Researcher: A glutamate on one helix of the target, a DUF1937 family protein from Methylophaga, sits right beside a hydrophobic patch, and a nanobody is modelled against both.

The target sequence is MIYIASPYSHKDPAVMQHRYEKVKEYTAYLMRIGAAAYSPIVHGHDIARSHELPTDWEFWKAHCLAMLRKADQMQVLKLPGWQESKGVQAEIEFCRLCGINIYYREMPGVSNG

The starting nanobody is QVQLVESGGRLVQTGGSLRLSCAASGDTSGVFLYGWFRQAPGKEREFVAAIFTDGDITYYADSVAGRFTISRDNAKNTVALQMNSLKPEDTAIYYCAALRISSSNTARSYWGQGTQVTVSS

Predicted complex (target, then binder):
């Protein structure tokens, strides 16, 4: 399975919603070409909203790393803010620790930033 | 900086038990996960077990599930691996590892120097 790391948590809910929409679009792209793809944000966004779960790394880190441990690779989706994301940086270092290959990706069809 | 020192590795017979300990020192604030890894001669380093620093959530490799238990001692700076029902396949150098994230969201990993576990038939 491909684990997709991307930024999510933000003080502005509109930014979180946008980040969710973009990674959902990227996940669909991978699924369309037949990949077994997993994003913790696509998985958890509506669960957290519907059932009032926290949206921060401290709450989700156990779930995220449990799924990442079982991944064949991680792809970092380079949405704005990915380098400052606590979750993304922890996931990168976990992959380095465990020997999980990391690939850095842009949204498909982005040719003029 | 985080320093990790493993201890407790020795020769044991098949079916035996052994407890490894890892002492963490230095700037351990921001460590969110401790883990045990092992490396047998001629093989790549492999995951054994992990524990989060803010809960009892633990993870195990399939090869050790039900036989090994990772725990944190009362001191919070000591991580233990209880190994039961040992098999010759468990023979390896065992490494303690820590994942730390700083207030600036910089993540780093730290490794100990390893302790040798040998399981004889």
């Amino acid at each position: 399975m491909i684990y997709i790391a991307s930024p999510y948590s933000h003080k502005d809910p509109a930014v979180m919603q946008h980040r969710y929409e973009k990674v959902k679009e990227y996940t669909a792209y991978l699924m369309r070409i037949g990949a077994a793809a997993y994003s913790p944000i696509v998985h958890g966004h509506d669960i957290a909203r519907s059932h009032e779960l926290p949206t921060d790394w401290e709450f989700w880190k156990a779930h995220c790393l449990a799924m990442l441990r079982k991944a064949d690779q991680m792809q970092v989706l380079k949405l704005p803010g990915w380098q400052e994301s606590k979750g993304v940086q922890a996931e990168i270092e976990f992959c380095r620790l465990c020997g999980i290959n990391i690939y850095y990706r842009e949204m498909p069809g982005v040719s003029n930033g | 900086q985080v320093q990790l020192v493993e201890s407790g590795g020795r020769l044991v017979q098949t079916g035996g038990s052994l407890r490894l300990s890892c002492a963490a020192s230095g700037d351990t604030s921001g460590v969110f996960l401790y883990g045990w890894f092992r490396q047998a001669p001629g093989k790549e380093r492999e995951f054994v077990a992990a524990i989060f620093t803010d809960g009892d959530i633990t993870y195990y490799a399939d090869s050790v599930a039900g036989r090994f238990t990772i725990s944190r001692d009362n001191a919070k700076n000591t991580v233990a691996l209880q190994m039961n029902s040992l098999k010759p396949e468990d023979t390896a150098i065992y490494y303690c590892a820590a994942l730390r994230i700083s207030s600036s969201n910089t993540a780093r990993s730290y490794w100990g120097q390893g302790t040798q576990v040998t399981v004889s038939s």

Modeller: That is target Glu93, next to Phe94 and Leu97, numbering each chain sequentially rather than by an antibody scheme. Every structure and binding outcome here is computed, not measured.

Researcher: Each round builds on the best design so far. Binder Phe32, in CDR1, rests on target Ala90. Any binding penalty from Phe32 to Ile?

Modeller: Yes, a predicted penalty, and the complex has no dependable pose. The shorter, branched side chain may not cover Ala90 as a flat ring does.

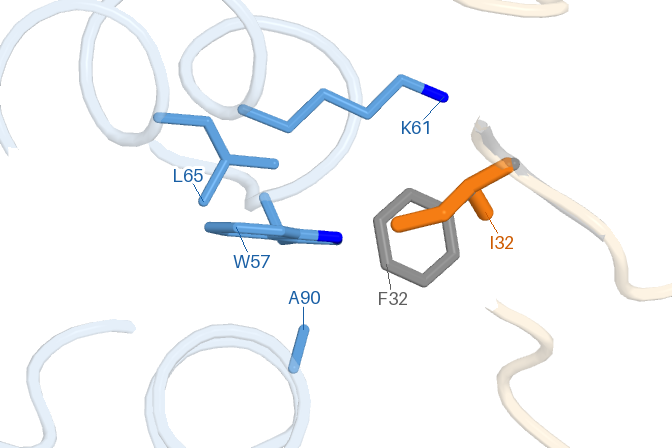
Phe32 to Ile, overlaid on the earlier pose near Lys61 and Ala90, with the old side chain gray, the new one orange and target residues blue. Throughout, dashed lines are the polar contacts of just the one model drawn; the description keeps to bonds found in a majority of the models.

Researcher: In CDR2, Tyr59 lies against target Ala66 and hydrogen-bonds to the Ala62 backbone. In CDR3, Ile101 touches target Lys86. Is Tyr59 to Arg with Ile101 to Tyr a gain-of-affinity change?

Modeller: No, it sharply reduces predicted affinity and leaves the placement uncertain. Arginine would bring positive charge near target Arg69 and Lys70, but either mutation could be responsible.

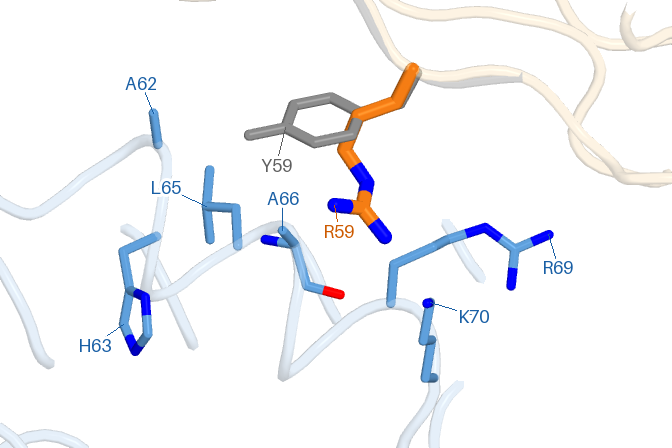
Tyr59 to Arg, overlaid on the earlier pose near Ala62, Ala66, Arg69 and Lys70.

Researcher: Say whether Gly55 to Ser with Ile101 to Met raises binding. Gly55, in CDR2, has no lasting target contact, while Ile101 meets Lys86.

Modeller: It does in the prediction, and both mutations carry forward. Ser55 stays off the target, whereas Met101 keeps Lys86 and reaches Ala90. A longer, flexible chain plausibly fits better, though serine could also contribute by shaping its loop.

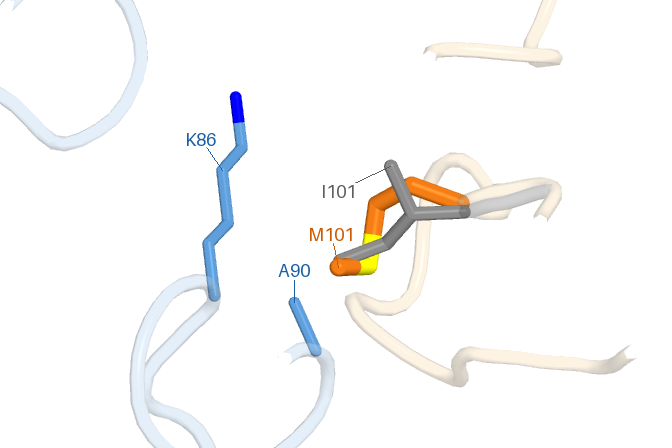
Ile101 to Met beside target Lys86 and Ala90.

Researcher: Asp54, in CDR2, forms a salt bridge with target Lys61 but sits near the like-charged Glu58. Would Asp54 to Ser hurt the binder's grip?

Modeller: Yes, it is expected to weaken binding. Serine only grazes Lys61, and binder Leu99 loses contact with Glu93. The salt bridge seems to outweigh the repulsion.

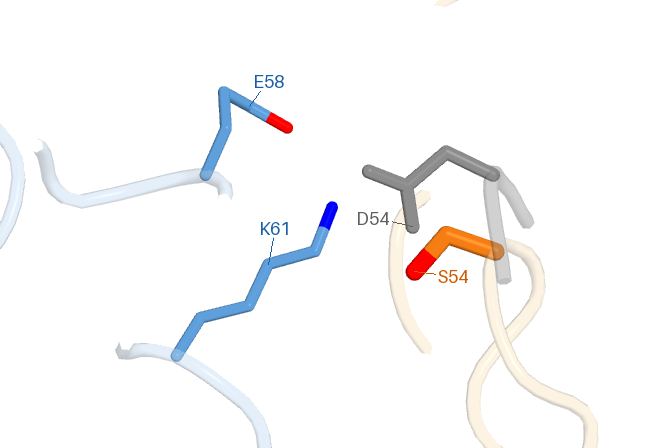
Asp54 to Ser beside target Glu58 and Lys61.

Researcher: Leu33, in CDR1, brushes target Leu65, and Met101 lies on Lys86 and Ala90. Is the interaction likely to be reinforced by Leu33 to Ile with Met101 to Tyr?

Modeller: No, it is predicted to be badly undermined, with no reliable docking. Tyr101 features in another losing pair, which suggests a ring is awkward here without clearing Ile33.

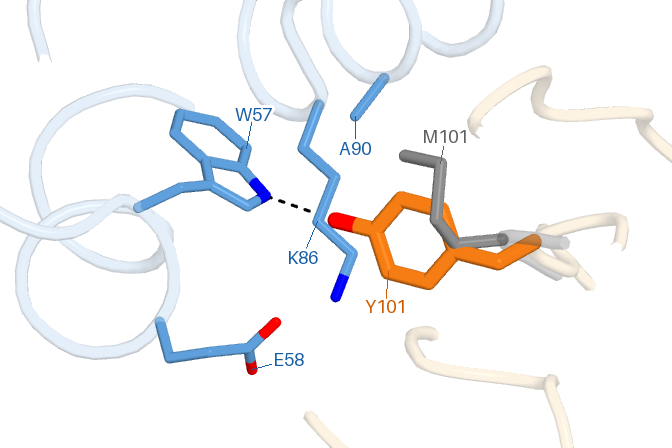
Met101 to Tyr near target Trp57, Glu58, Lys86 and Ala90.

Researcher: Ala107, in CDR3, sits against target Glu93. Any binding penalty from Ala107 to Leu?

Modeller: Yes, a large computed penalty, and no convincing pose emerges. Alanine probably lets the loop lie close to the helix, where leucine would need more room.

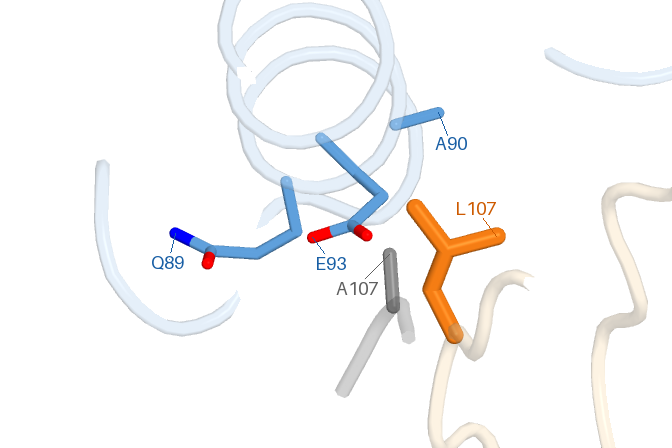
Ala107 to Leu near target Gln89, Ala90 and Glu93.

Researcher: Phe32 now touches target Lys61 and Ala90, while Phe52, in CDR2, covers Lys61, Ala62 and Leu65. Is Phe32 to Asn with Phe52 to Gln a gain-of-affinity change?

Modeller: No, modelled affinity falls steeply and the binding position becomes unclear. Polar amides probably suit the alanines, leucine and lysine's hydrocarbon stem poorly, though the mutations' effects can't be separated.

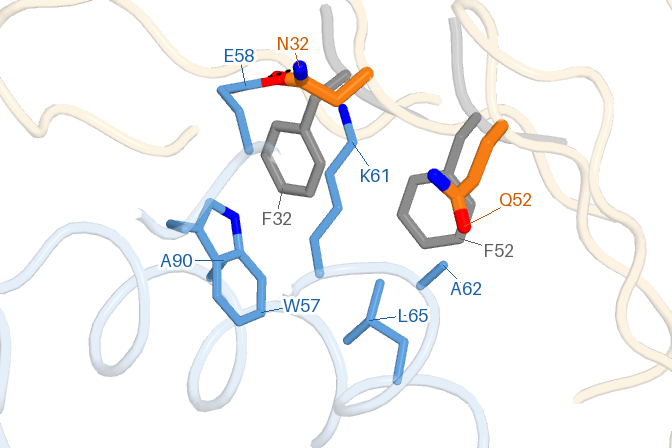
Phe32 to Asn and Phe52 to Gln near target Lys61, Ala62, Leu65 and Ala90.

Researcher: Leu99, in CDR3, nestles among target Glu93, Phe94 and Leu97. Say whether Leu99 to Phe raises binding.

Modeller: It doesn't; it greatly lowers predicted binding, and no pose can be trusted. Phenylalanine is hydrophobic too, so size or shape is the likely problem.

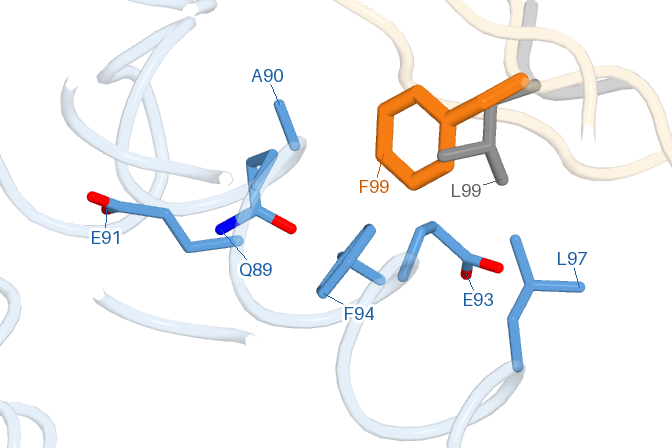
Leu99 to Phe near target Glu93, Phe94 and Leu97.

Researcher: Arg108, also in CDR3, only skims target Glu93. Would Arg108 to Lys hurt the grip?

Modeller: No, predicted binding holds about steady, so Arg108 stays. Lysine keeps the charge and makes similarly faint contact, apparently changing little that matters.

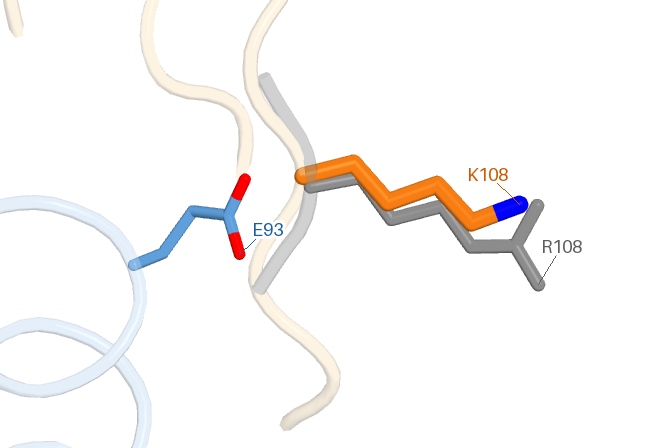
Arg108 to Lys beside target Glu93.

Researcher: Back to Leu99, against target Glu93, Phe94 and Leu97. Is the interaction likely to be reinforced by Leu99 to Tyr?

Modeller: No, it is expected to be severely undermined, again without a settled pose. Adding a hydroxyl doesn't rescue the ring, consistent with a space too tight for aromatics.

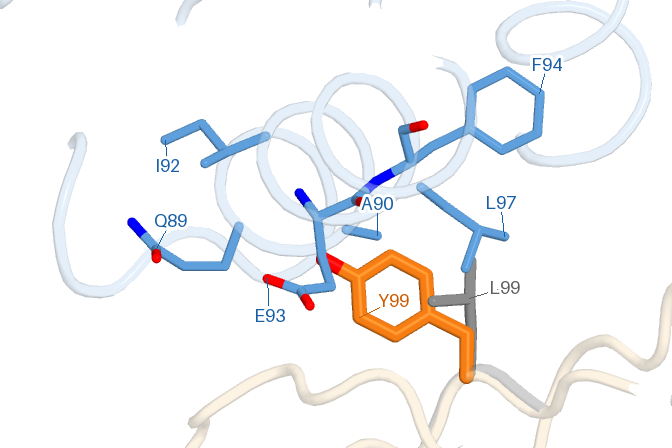
Leu99 to Tyr, overlaid on the earlier pose near Glu93, Phe94 and Leu97.

Researcher: Ala107 touches target Glu93, and Ser109, in CDR3, hydrogen-bonds to that glutamate through backbone and side chain. Any binding penalty from Ala107 to Ser with Ser109 to Thr?

Modeller: Yes, a heavy predicted penalty, with the arrangement left in doubt. Threonine keeps the hydroxyl but adds a methyl, and serine is slightly larger and more polar than alanine. Either might disturb the close fit around Glu93.

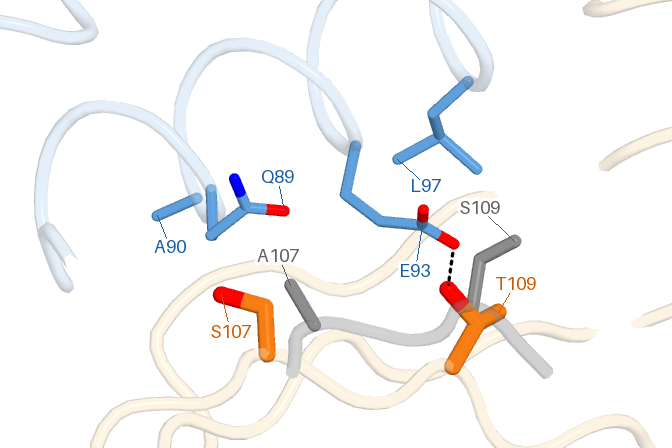
Ala107 to Ser and Ser109 to Thr near target Gln89, Glu93 and Leu97.

Researcher: Phe52 covers target Lys61, Ala62 and Leu65, and Leu99 meets Glu93, Phe94 and Leu97. Is Phe52 to Ile with Leu99 to Gly a gain-of-affinity change?

Modeller: No, computed affinity drops a long way, and the nanobody finds no clear seat. Glycine removes a side chain from the hydrophobic patch, which could be enough, so isoleucine's own effect is unknown.

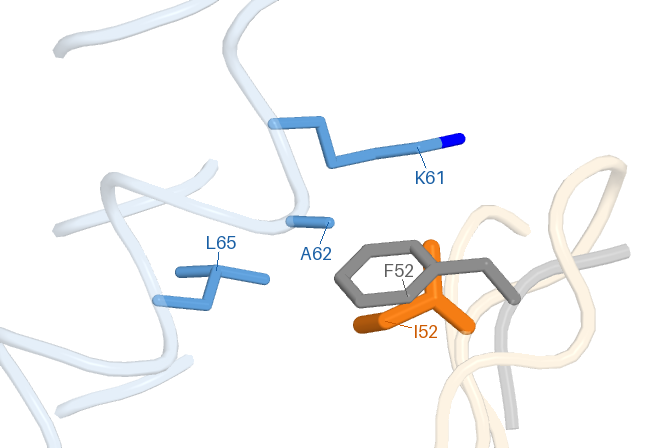
Phe52 to Ile beside target Lys61, Ala62 and Leu65.

Researcher: Met101 contacts target Lys86 and Ala90, and Ser109 bonds to Glu93. Say whether Met101 to Phe with Ser109 to Thr raises binding.

Modeller: It doesn't; predicted binding is much lower and the pose unresolved. A ring at 101 and threonine at 109 both recur in losing pairs, but neither appears alone.

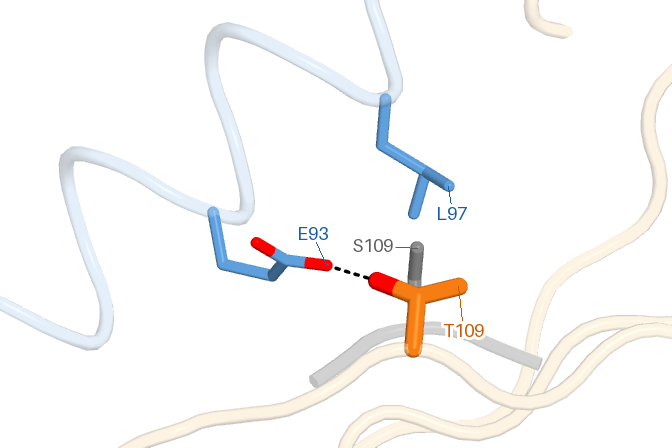
Ser109 to Thr beside target Glu93 and Leu97.

Researcher: Would Arg108 to His hurt the grip, given arginine's light touch on target Glu93?

Modeller: No, modelled binding is roughly unchanged, and arginine is kept. Histidine also just grazes Glu93. Since it is mostly uncharged, positive charge here seems dispensable.

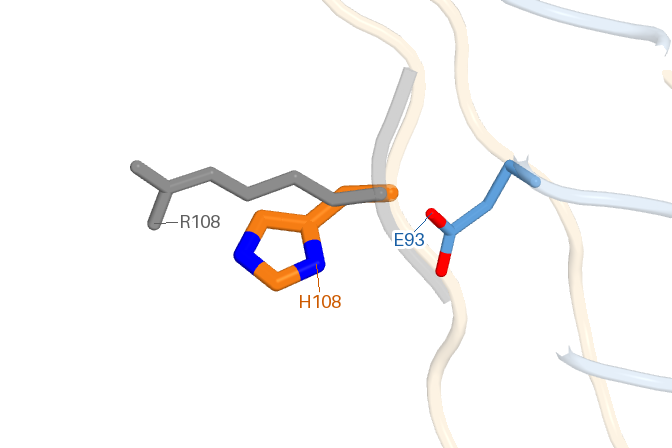
Arg108 to His beside target Glu93.

Researcher: Phe52 lies across target Lys61, Ala62 and Leu65. Is the interaction likely to be reinforced by Phe52 to Leu?

Modeller: Yes, it is predicted to be strongly reinforced, making this the best design so far. Leu52 keeps Lys61 and Ala62 but gives up Leu65. Binder Tyr59 now rests on Leu65, and binder Leu33 gains target Phe94. A smaller hydrophobic side chain may let its neighbours settle closer.

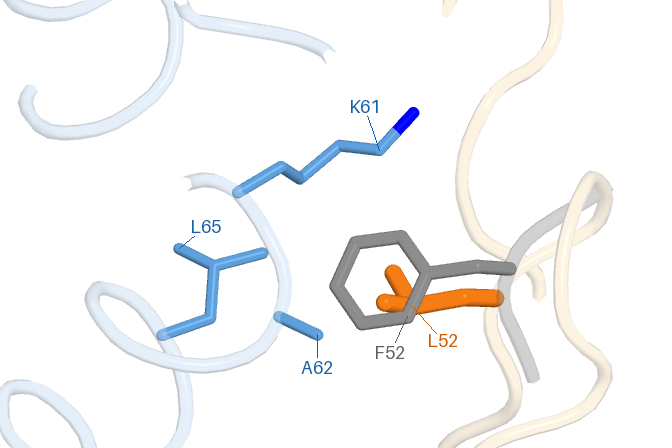
Phe52 to Leu beside target Lys61, Ala62 and Leu65.

Researcher: Phe32 sits against target Lys61 and Ala90. Any binding penalty from Phe32 to Tyr?

Modeller: Yes, a predicted penalty. Tyrosine keeps those contacts and adds a hydrogen bond to the Ala90 backbone, so the contacts don't explain the loss. Burying a hydroxyl may cost more than that bond returns.

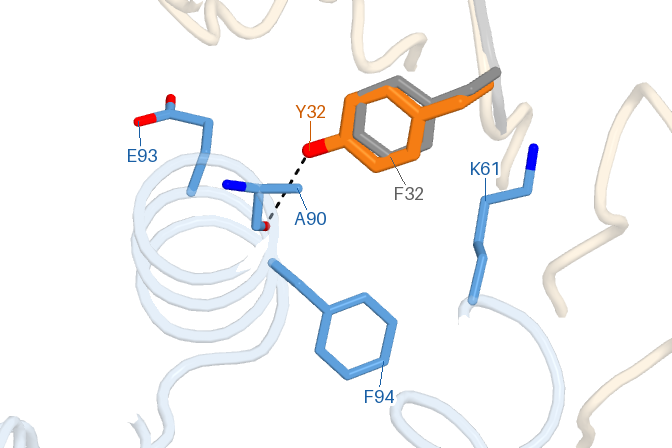
Phe32 to Tyr near target Lys61, Ala90, Glu93 and Phe94.

Researcher: Which design comes out best overall?

Modeller: The one carrying Phe52 to Leu, Gly55 to Ser and Ile101 to Met. It is predicted to bind far better than the start, with a confidently modelled interface.

Its sequence is QVQLVESGGRLVQTGGSLRLSCAASGDTSGVFLYGWFRQAPGKEREFVAAILTDSDITYYADSVAGRFTISRDNAKNTVALQMNSLKPEDTAIYYCAALRMSSSNTARSYWGQGTQVTVSS

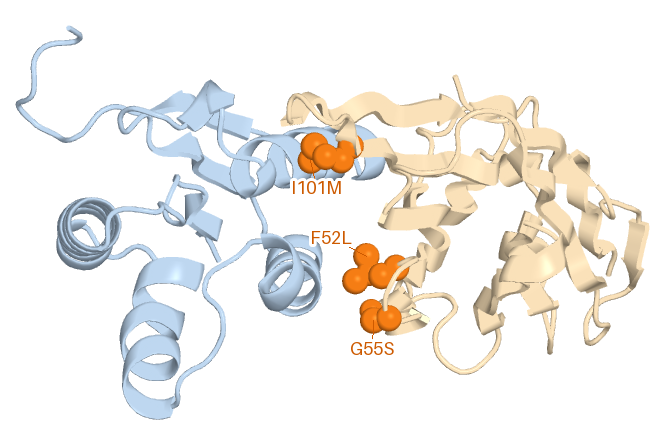
The final complex, with the target pale blue, the binder pale orange and side chains that differ from the start as orange spheres.

Researcher: What does this target want from a binder?

Modeller: The predictions favor closely fitted hydrophobic side chains on its helices: Leu99 against target Phe94 and Leu97, Leu52 against Lys61 and Ala62, and Phe32 and probably the flexible Met101 around Ala90. Binder Leu33 adds cover on Phe94, and framework Phe37 and Trp111 on Leu97, though those aromatics are untested.

Among polar contacts, they favor keeping binder Asp54 paired with target Lys61 and Ser109 bonded to Glu93, with little Ala107 alongside. Binder Tyr59 and Asn105 bond to the target backbone at Ala62 and Glu84, while Phe47 and the Tyr60 backbone engage Arg69. Position 108 tolerates lysine or histidine.

They disfavor rings at 99, bulk at 107, serine at 54, and isoleucine or tyrosine at 32. Rings at 101 and threonine at 109 are suspect on paired evidence only. On this surface, fit appears to matter more than a bigger side chain or an extra hydrogen bond.